The target was bacterial 6-carboxy-5,6,7,8-tetrahydropterin synthase.

Target sequence: MFTVIKRMEISASHKLVLPYRSKCASLHGHNWIITVYCRSSRLNSEGMVVDFTRIKEVVTEKLDHQNLNEVLPFNPTAENIARWVCKQIPQCYKVEVQESEGNIVIYEKDRTEDEKE

Starting minibinder sequence: GREEDEELEREFIRAAIKYRDTDATTEEGLELFEETERVAELIVERSDNEDLKRNVETAFEIMADDYERARREARQQ

In silico complex, binder last:
Amino acid sequence: MFTVIKRMEISASHKLVLPYRSKCASLHGHNWIITVYCRSSRLNSEGMVVDFTRIKEVVTEKLDHQNLNEVLPFNPTAENIARWVCKQIPQCYKVEVQESEGNIVIYEKDRTEDEKE
Amino acid sequence: GREEDEELEREFIRAAIKYRDTDATTEEGLELFEETERVAELIVERSDNEDLKRNVETAFEIMADDYERARREARQQ
């Protein structure tokens, strides 16, 4: 079993749709740190679990230097972002999203999804 | 092809954003949710782009969870 980890920093703005008054309901920016965890017992024909460049493309092409409310069709909470990123990469089992220092969300796939291969 | 995929993706995002900005418990919210679902289904049916299909399926799953939560909460009041 091989595990690969790719840690990336992106710059993006967002606002949250909330039923209560909050500074998060106004557009604001973060330097997001997104860490993607992939694993497989099998390597591809190039000897990798998944190409690190592919992980970077999936995350940064969609999210980096963007207003997340314009590019993602859901409320762009750290939780929803973590779930969305994780599901874009078949070998991914966990994503950590740091919205700001001290504010970290982890999404992990169900064990059933990991065992579907 | 690629041009059709891009047009359908734009249509999905536009419909989903309208839904996101609408009260899910209203008739308008239901109509927008169903329209978004129809576009997601078209993309899954017609596209050979596996990345696009994963993007759309996941986005719609998140929306569906939000929709069901909002309607469940409304019924409990």
């Amino acid at each position: 079993m091989f595990t690969v980890i790719k840690r990336m920093e992106i710059s993006a703005s967002h606002k949250l749709v909330l039923p209560y008054r909050s500074k998060c309901a106004s557009l604001h920016g973060h330097n997001w740190i997104i860490t993607v965890y992939c694993r497989s017992s099998r390597l591809n024909s190039e000897g990798m679990v998944v190409d690190f460049t592919r992980i970077k493309e999936v995350v940064t092409e969609k999210l980096d230097h963007q207003n997340l409310n314009e590019v993602l069709p859901f409320n762009p909470t750290a939780e929803n972002i973590a779930r969305w990123v994780c599901k874009q990469i078949p070998q991914c089992y966990k994503v950590e999203v740091q919205e700001s220092e001290g504010n970290i969300v982890i999404y992990e796939k169900d064990r059933t999804e990991d065992e579907k291969e | 092809g690629r041009e059709e995929d891009e047009e359908l993706e734009r249509e999905f995002i536009r419909a989903a954003i309208k839904y996101r900005d609408t009260d899910a418990t209203t008739e308008e919210g239901l109509e927008l949710f169903e329209e978004t679902e129809r576009v997601a289904e078209l993309i899954v049916e017609r596209s050979d782009n596996e990345d696009l299909k994963r993007n759309v399926e996941t986005a719609f799953e998140i929306m569906a969870d939000d929709y069901e939560r909002a309607r469940r909460e409304a019924r409990q009041q």

Every structure and outcome here reflects a model's prediction of the interface, not an experimental measurement.

The first variant changed Ile17 to Lys in helix 1 of the binder, where the isoleucine had only grazed the target's Asn69, Glu70 and Pro73. It was predicted to bind more tightly than the starting design and became the incumbent, the design on which further edits were made. The lysine lay against Glu70 and hydrogen-bonded to its backbone. A long, positively charged side chain probably suited this acidic spot better than a branched hydrocarbon did.

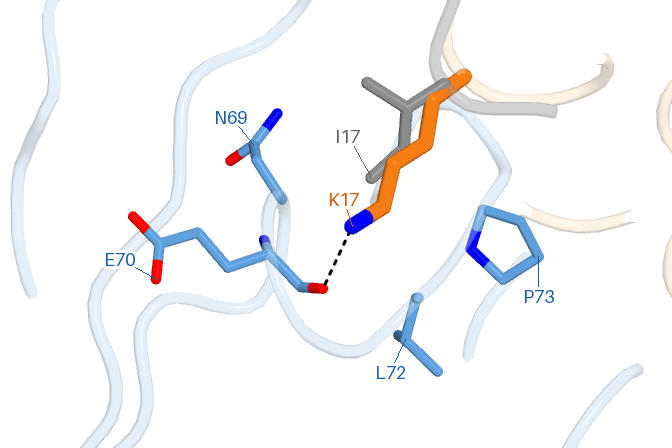
Ile17 to Lys is shown with the old side chain in gray, the new one in orange and the target's Asn69, Glu70, Leu72 and Pro73 in blue. Each close-up shows one of several predicted models, with close polar atoms joined by dashes; only those that persist from model to model count as bonds in the text.

One turn along helix 1, the next edit was Arg20 to Leu. The arginine had rested against the target's Val17, Phe74 and Asn75 and hydrogen-bonded to the backbone of Asn69, Leu72 and Phe74. This variant was predicted to bind more weakly than the incumbent. Leucine kept only the contact with Phe74. The binder's Ala16 and Ala59 gained packing against the target's Pro73, but that apparently could not make up for the lost hydrogen bonds.

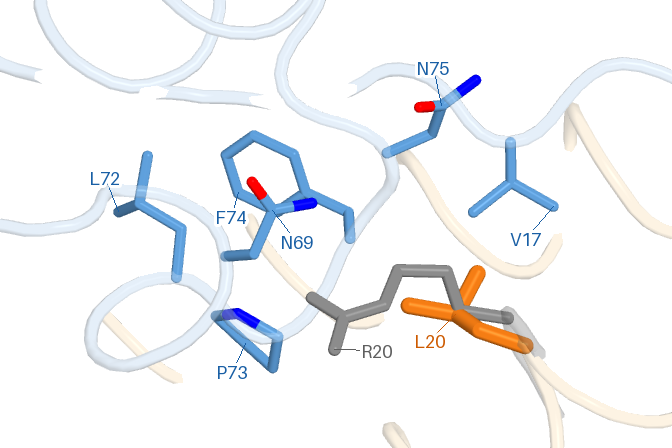
Arg20 to Leu is shown with the target's Val17, Asn69, Leu72, Pro73, Phe74 and Asn75.

In helix 3, Glu61 to Arg replaced a binder residue that had formed a salt bridge with the target's Lys87. The variant was predicted to bind far more weakly. It could not be placed reliably on the target, so there were no new contacts to inspect. Repulsion was a likely cause, since the edit put a positive charge near the target's Arg83 and Lys87.

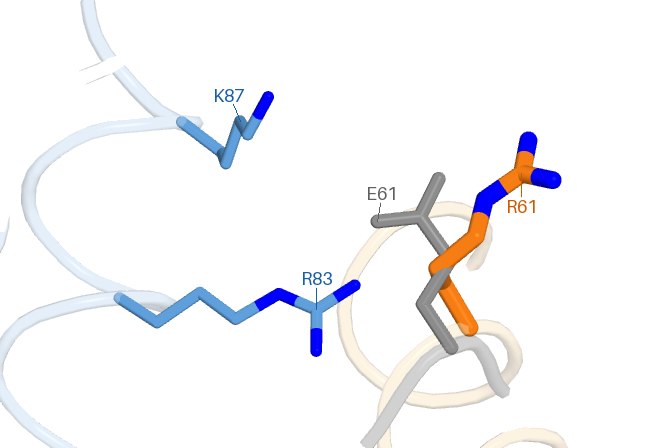
Glu61 to Arg appears beside the target's Arg83 and Lys87.

Glu61 to Gln exchanged the same partner of the target's Lys87 for a neutral side chain of similar shape. This design was predicted to bind more weakly, and the incumbent kept its glutamate. Glutamine only brushed the target's Arg83 and Lys87. An amide can form hydrogen bonds but not salt bridges, so the missing negative charge probably accounted for the loss.

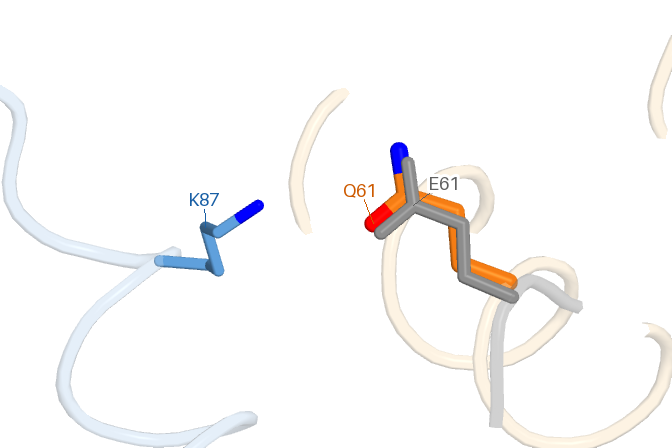
Glu61 to Gln is drawn with the target's Lys87.

Earlier in helix 3, a variant changed Arg54 to Ile. The binder's arginine had packed against the target's Gln88 and Pro90 and hydrogen-bonded to the Gln88 backbone, while lying near the like charge of the target's own Arg54. The result was predicted to bind more weakly. Isoleucine touched only Gln88, and the backbone of the binder's Asn55 lost its hydrogen bond to that residue. Any relief from repulsion seemed to be outweighed by the lost contacts.

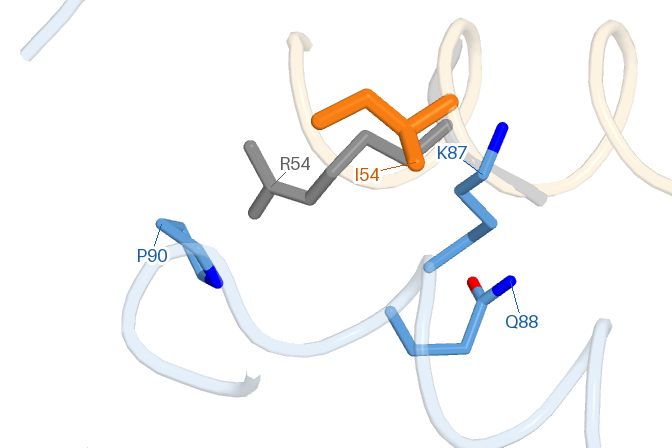
Binder Arg54 to Ile is shown near the target's Lys87, Gln88 and Pro90.

Arg54 to Met put a flexible, unbranched side chain in place of the same binder arginine, which had contacted the target's Gln88 and Pro90. This variant was predicted to bind far more weakly. Methionine packed against Lys87, Gln88 and Pro90 but made no hydrogen bond to the target's backbone. Both replacements lacked that bond, suggesting that packing alone was insufficient here, although the contacts did not explain why methionine fared worse than isoleucine.

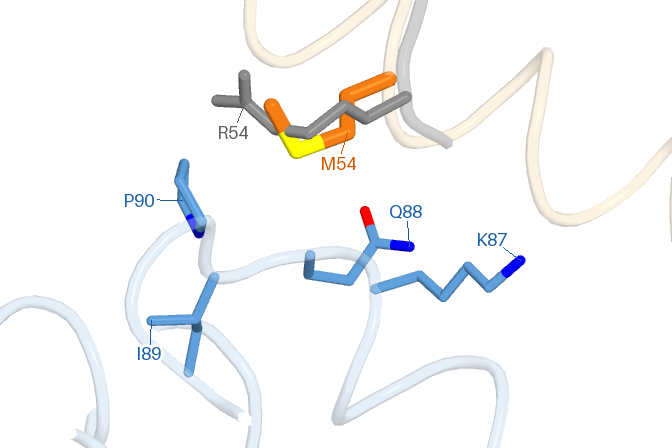
Binder Arg54 to Met appears with the target's Lys87, Gln88, Ile89 and Pro90.

Back in helix 1, Ala16 to Ile enlarged a residue that had just reached the target's Pro73. The design was predicted to bind more weakly, so alanine stayed. The binder's Ile16, Ile13 and Lys17 all packed against Pro73, while its Arg20 lost contact with the target's Asn75. The bulkier, branched side chain may have shifted how the helix sat on this loop, but the contacts gave no clear explanation.

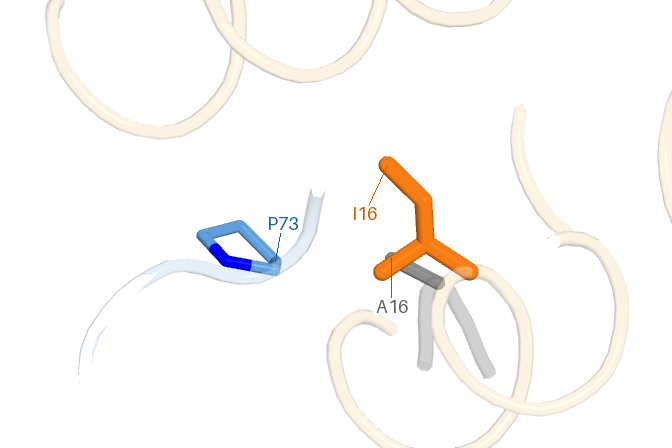
Ala16 to Ile is shown next to the target's Pro73.

The edit Ile62 to Tyr fell in helix 3, where the isoleucine had nestled among the target's Phe74, Asn80 and Arg83. With tyrosine, the binder was predicted to bind far more weakly. No dependable arrangement of the complex emerged. One plausible reading was that the rigid ring and its hydroxyl did not fit the space that isoleucine had occupied.

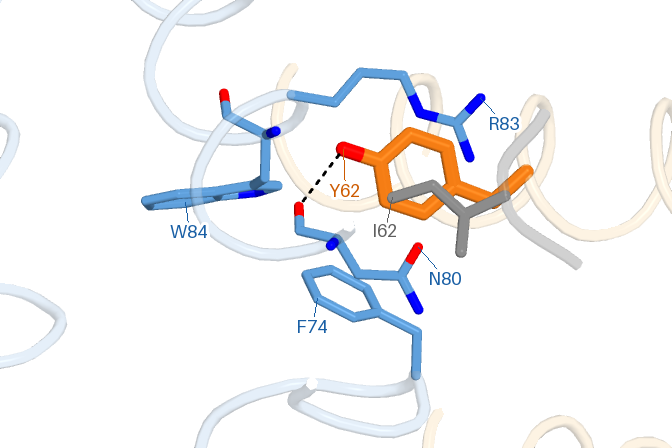
Ile62 to Tyr is drawn among the target's Phe74, Asn80, Arg83 and Trp84.

Another variant changed Ile13 to Met, at a helix 1 position that had made no consistent contact with the target. It was predicted to bind more tightly and became the incumbent, carrying Met13 alongside Lys17. Methionine packed against the target's Leu72 and Pro73, and the binder's Ala16 and Ala59 also settled against Pro73. Its longer, more flexible side chain probably reached a nonpolar surface that isoleucine had not held steadily.

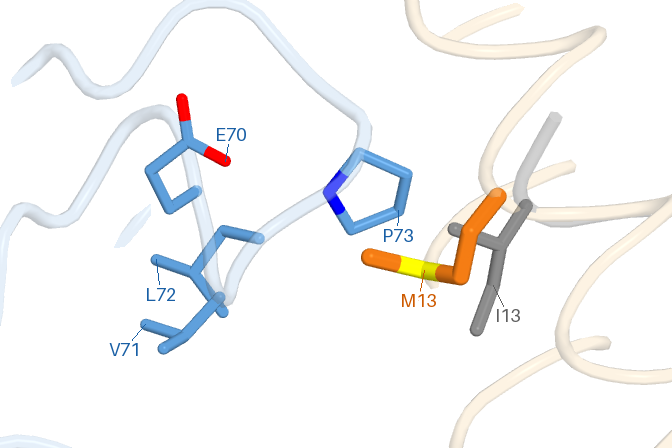
Ile13 to Met is shown with the target's Glu70, Val71, Leu72 and Pro73.

On this background, Ile62 to Ala shortened the helix 3 side chain that had touched the target's Phe74, Asn80 and Arg83. The variant was predicted to bind far more weakly, and its position on the target was left uncertain. A lone methyl group presumably could not supply the hydrophobic packing that isoleucine had provided.

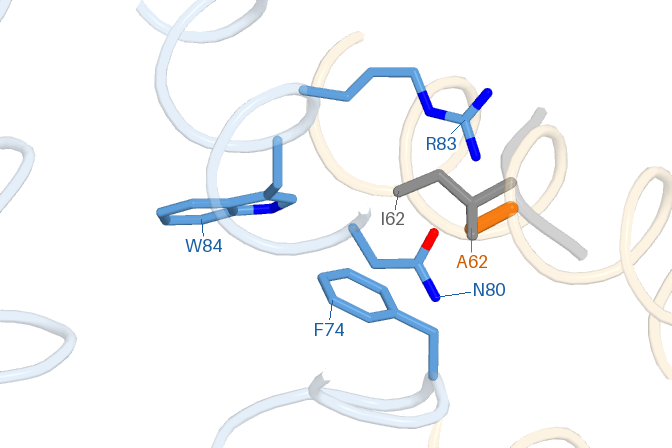
Ile62 to Ala appears among the target's Phe74, Asn80, Arg83 and Trp84.

In helix 2, Leu30 to Thr altered a binder residue with no lasting target contact. The design was predicted to bind about as tightly as the incumbent, and the edit was not kept. Threonine did not engage the target either, which suggested that this position lay too far from the interface for the added polarity to matter.

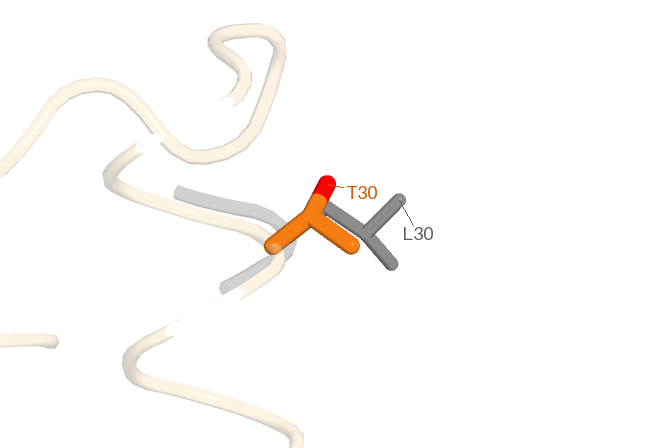
Leu30 to Thr is shown with no target residue close enough to be drawn.

Ala59 to Ser added a hydroxyl to a helix 3 residue that had lain against the target's Pro73 and Phe74. This variant was predicted to bind more tightly, and Ser59 joined Met13 and Lys17 in the incumbent. Serine kept both contacts, while the binder's Asn55 traded a hydrogen bond to the target's Gln88 for one to Trp84. The binder also lost packing from Phe12 to Pro73 and a salt bridge from Lys17 to the target's Glu70. A small polar residue may have favored the rearrangement near Trp84, though these mixed changes did not establish a cause.

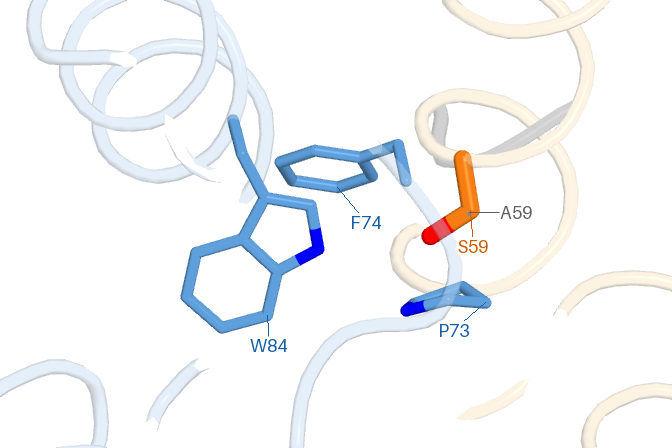
Ala59 to Ser is drawn beside the target's Pro73, Phe74 and Trp84.

Next came Asn55 to Phe in helix 3. The asparagine had packed against and hydrogen-bonded to the target's Trp84, and its backbone had bonded to Gln88. The edited binder was predicted to bind more weakly. Phenylalanine kept the backbone bond and spread across the target's Lys62, Pro73 and Trp84, but lost the hydrogen bond to Trp84. A compact polar side chain seemed to suit this site better than a broad aromatic one.

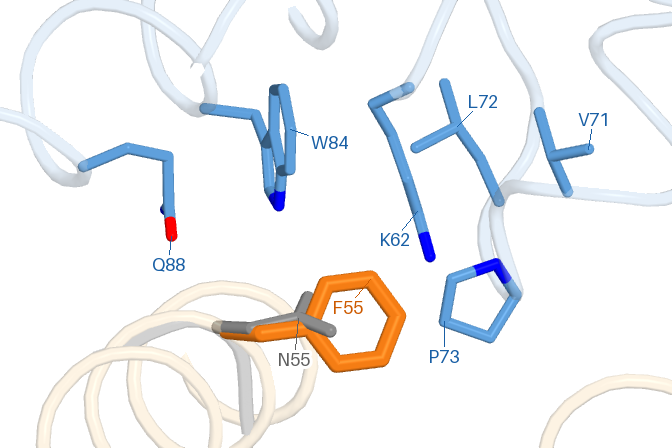
Asn55 to Phe is shown with the target's Lys62, Val71, Leu72, Pro73, Trp84 and Gln88.

A turn further on, Thr58 to Ala trimmed a binder residue that had leaned on the target's Trp84 and Lys87 and hydrogen-bonded to Gln88. Predicted binding was essentially unchanged, and the incumbent stood. Alanine kept the packing without the hydrogen bond. The binder's Ser59 took over from Asn55 in bonding to Trp84, and its Ile62 gained contact with that ring. The threonine hydroxyl was therefore either dispensable or perhaps compensated for by its neighbors.

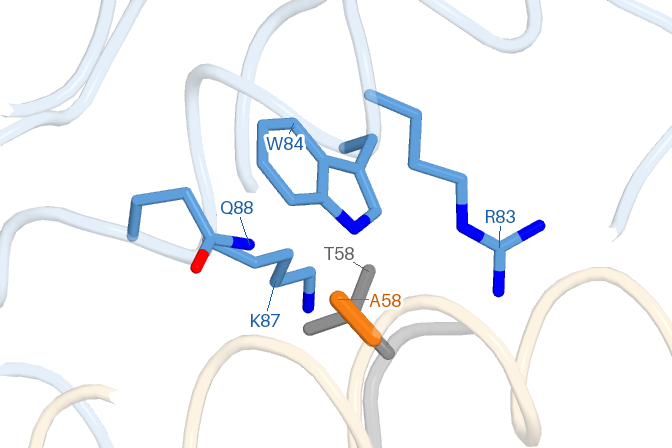
Thr58 to Ala appears near the target's Arg83, Trp84, Lys87 and Gln88.

Lys17 to His revisited the helix 1 residue that had packed against the target's Glu70 and bonded to its backbone. The variant was predicted to bind about as tightly as the incumbent, so lysine remained. Histidine hydrogen-bonded to the backbone of the target's Asn69 and Leu72 and touched Glu70 and Pro73. Unlike the original isoleucine, both residues could donate a hydrogen bond to this stretch of backbone, which may have been what counted.

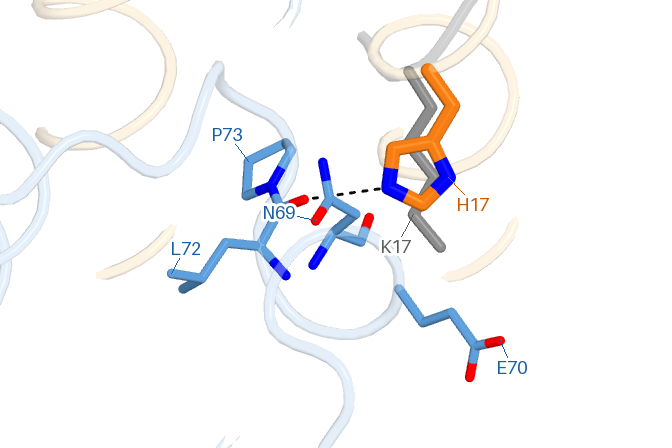
Lys17 to His is drawn with the target's Asn69, Glu70, Leu72 and Pro73.

With Ile62 to Phe, an aromatic ring replaced the helix 3 side chain seated against the target's Phe74, Asn80 and Arg83. This design was predicted to bind far more weakly. Phenylalanine kept those contacts and added Trp84, but the target's Phe74 lost both its backbone hydrogen bond from the binder's Arg20 and its packing with Ser59. The ring probably crowded the site. Together with the tyrosine and alanine variants, this pointed to a narrow tolerance for size and shape.

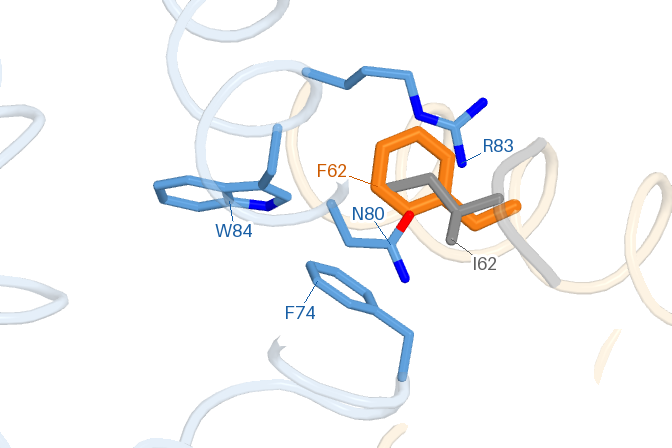
Ile62 to Phe is shown among the target's Phe74, Asn80, Arg83 and Trp84.

In helix 1, Arg20 to Met replaced a residue that had touched the target's Val17 and Phe74 and hydrogen-bonded to the backbone of Asn69, Leu72 and Phe74. The variant was predicted to bind far more weakly than the incumbent. Methionine lay along the target's Pro73, Phe74 and Asn75 but made none of those bonds. As with leucine, the likely deficit was the guanidinium group, which can donate hydrogen bonds to several backbone carbonyls at once.

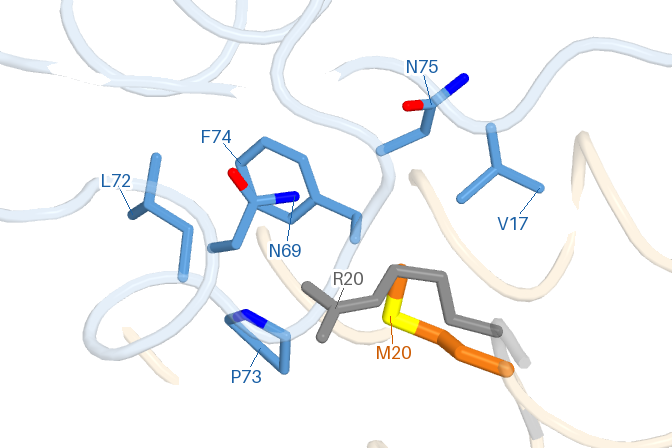
Arg20 to Met appears with the target's Val17, Asn69, Leu72, Pro73, Phe74 and Asn75.

Glu61 to Asp shortened the helix 3 acid, which in the incumbent formed salt bridges with the target's Arg83 and Lys87. The design was predicted to bind about equally well and was not carried forward. Aspartate only skimmed Arg83, while the binder's Lys17 gained a salt bridge with the target's Glu70. Set beside the glutamine and arginine variants, this suggested that negative charge near the basic patch mattered more than the exact geometry of the salt bridges.

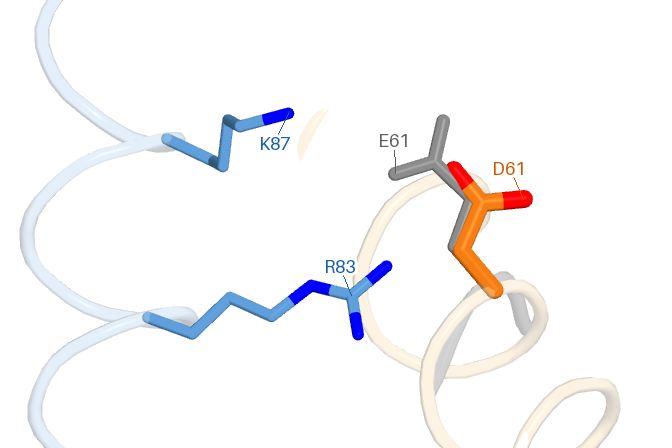
Glu61 to Asp is drawn beside the target's Arg83 and Lys87.

Asp21 to Asn removed the charge from a helix 1 residue that had made only glancing contact with the target's Val17. Predicted binding stayed about level, and aspartate was retained. Asparagine made the same faint contact. Elsewhere, the binder's Phe12, Met13 and Lys17 gained contacts with the target's Pro73, Val71 and Glu70, respectively, without evident benefit. Charge seemed to matter little at this edge of the interface.

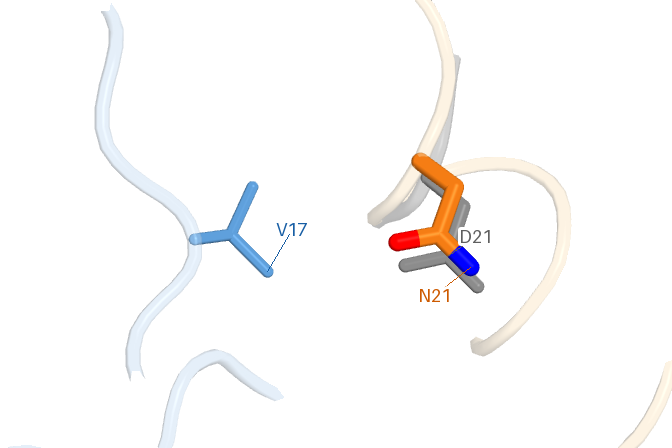
Asp21 to Asn is shown near the target's Val17.

The best design overall combined Ile13 to Met, Ile17 to Lys and Ala59 to Ser. It was predicted to bind far more tightly than the starting design, and its interface was modelled with confidence.

Final sequence: GREEDEELEREFMRAAKKYRDTDATTEEGLELFEETERVAELIVERSDNEDLKRNVETSFEIMADDYERARREARQQ

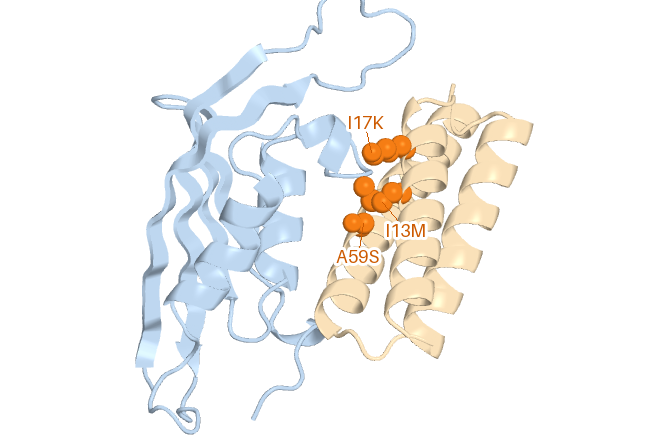
The final complex is shown with the target in pale blue, the binder in pale orange and the side chains that differ from the start as orange spheres.

Taken together, the predictions favored a binder that met the target's stretch from Asn69 to Phe74 with both hydrogen-bond donors and nonpolar packing. On helix 1, that meant arginine at position 20 to engage the target's backbone, a donor such as lysine or histidine at 17, and flexible methionine at 13 to reach Leu72 and Pro73. Small residues were preferred against Pro73, with alanine at binder position 16 and, on helix 3, serine at 59.

Along the rest of helix 3, the predictions favored isoleucine at 62 against the target's Phe74, Asn80 and Arg83, an acid at 61 near Arg83 and Lys87, asparagine at 55 beside Trp84, and arginine at 54 to bond with the Gln88 backbone. The binder's Asp51 and Asp65 formed salt bridges with the target's Arg54 and Arg83, respectively, but were never varied. Binder positions 21, 30 and 58 each tolerated the one replacement tried.

The edits to avoid, by these predictions, were hydrophobic replacements for the binder's Arg20, Arg54 or Asn55, a neutral or positive residue at 61, added bulk at 16, and either an aromatic ring or alanine at 62. Several of these enlarged the set of packing contacts and were still predicted to bind more weakly, so fit and polar chemistry appeared to be better guides than the extent of contact.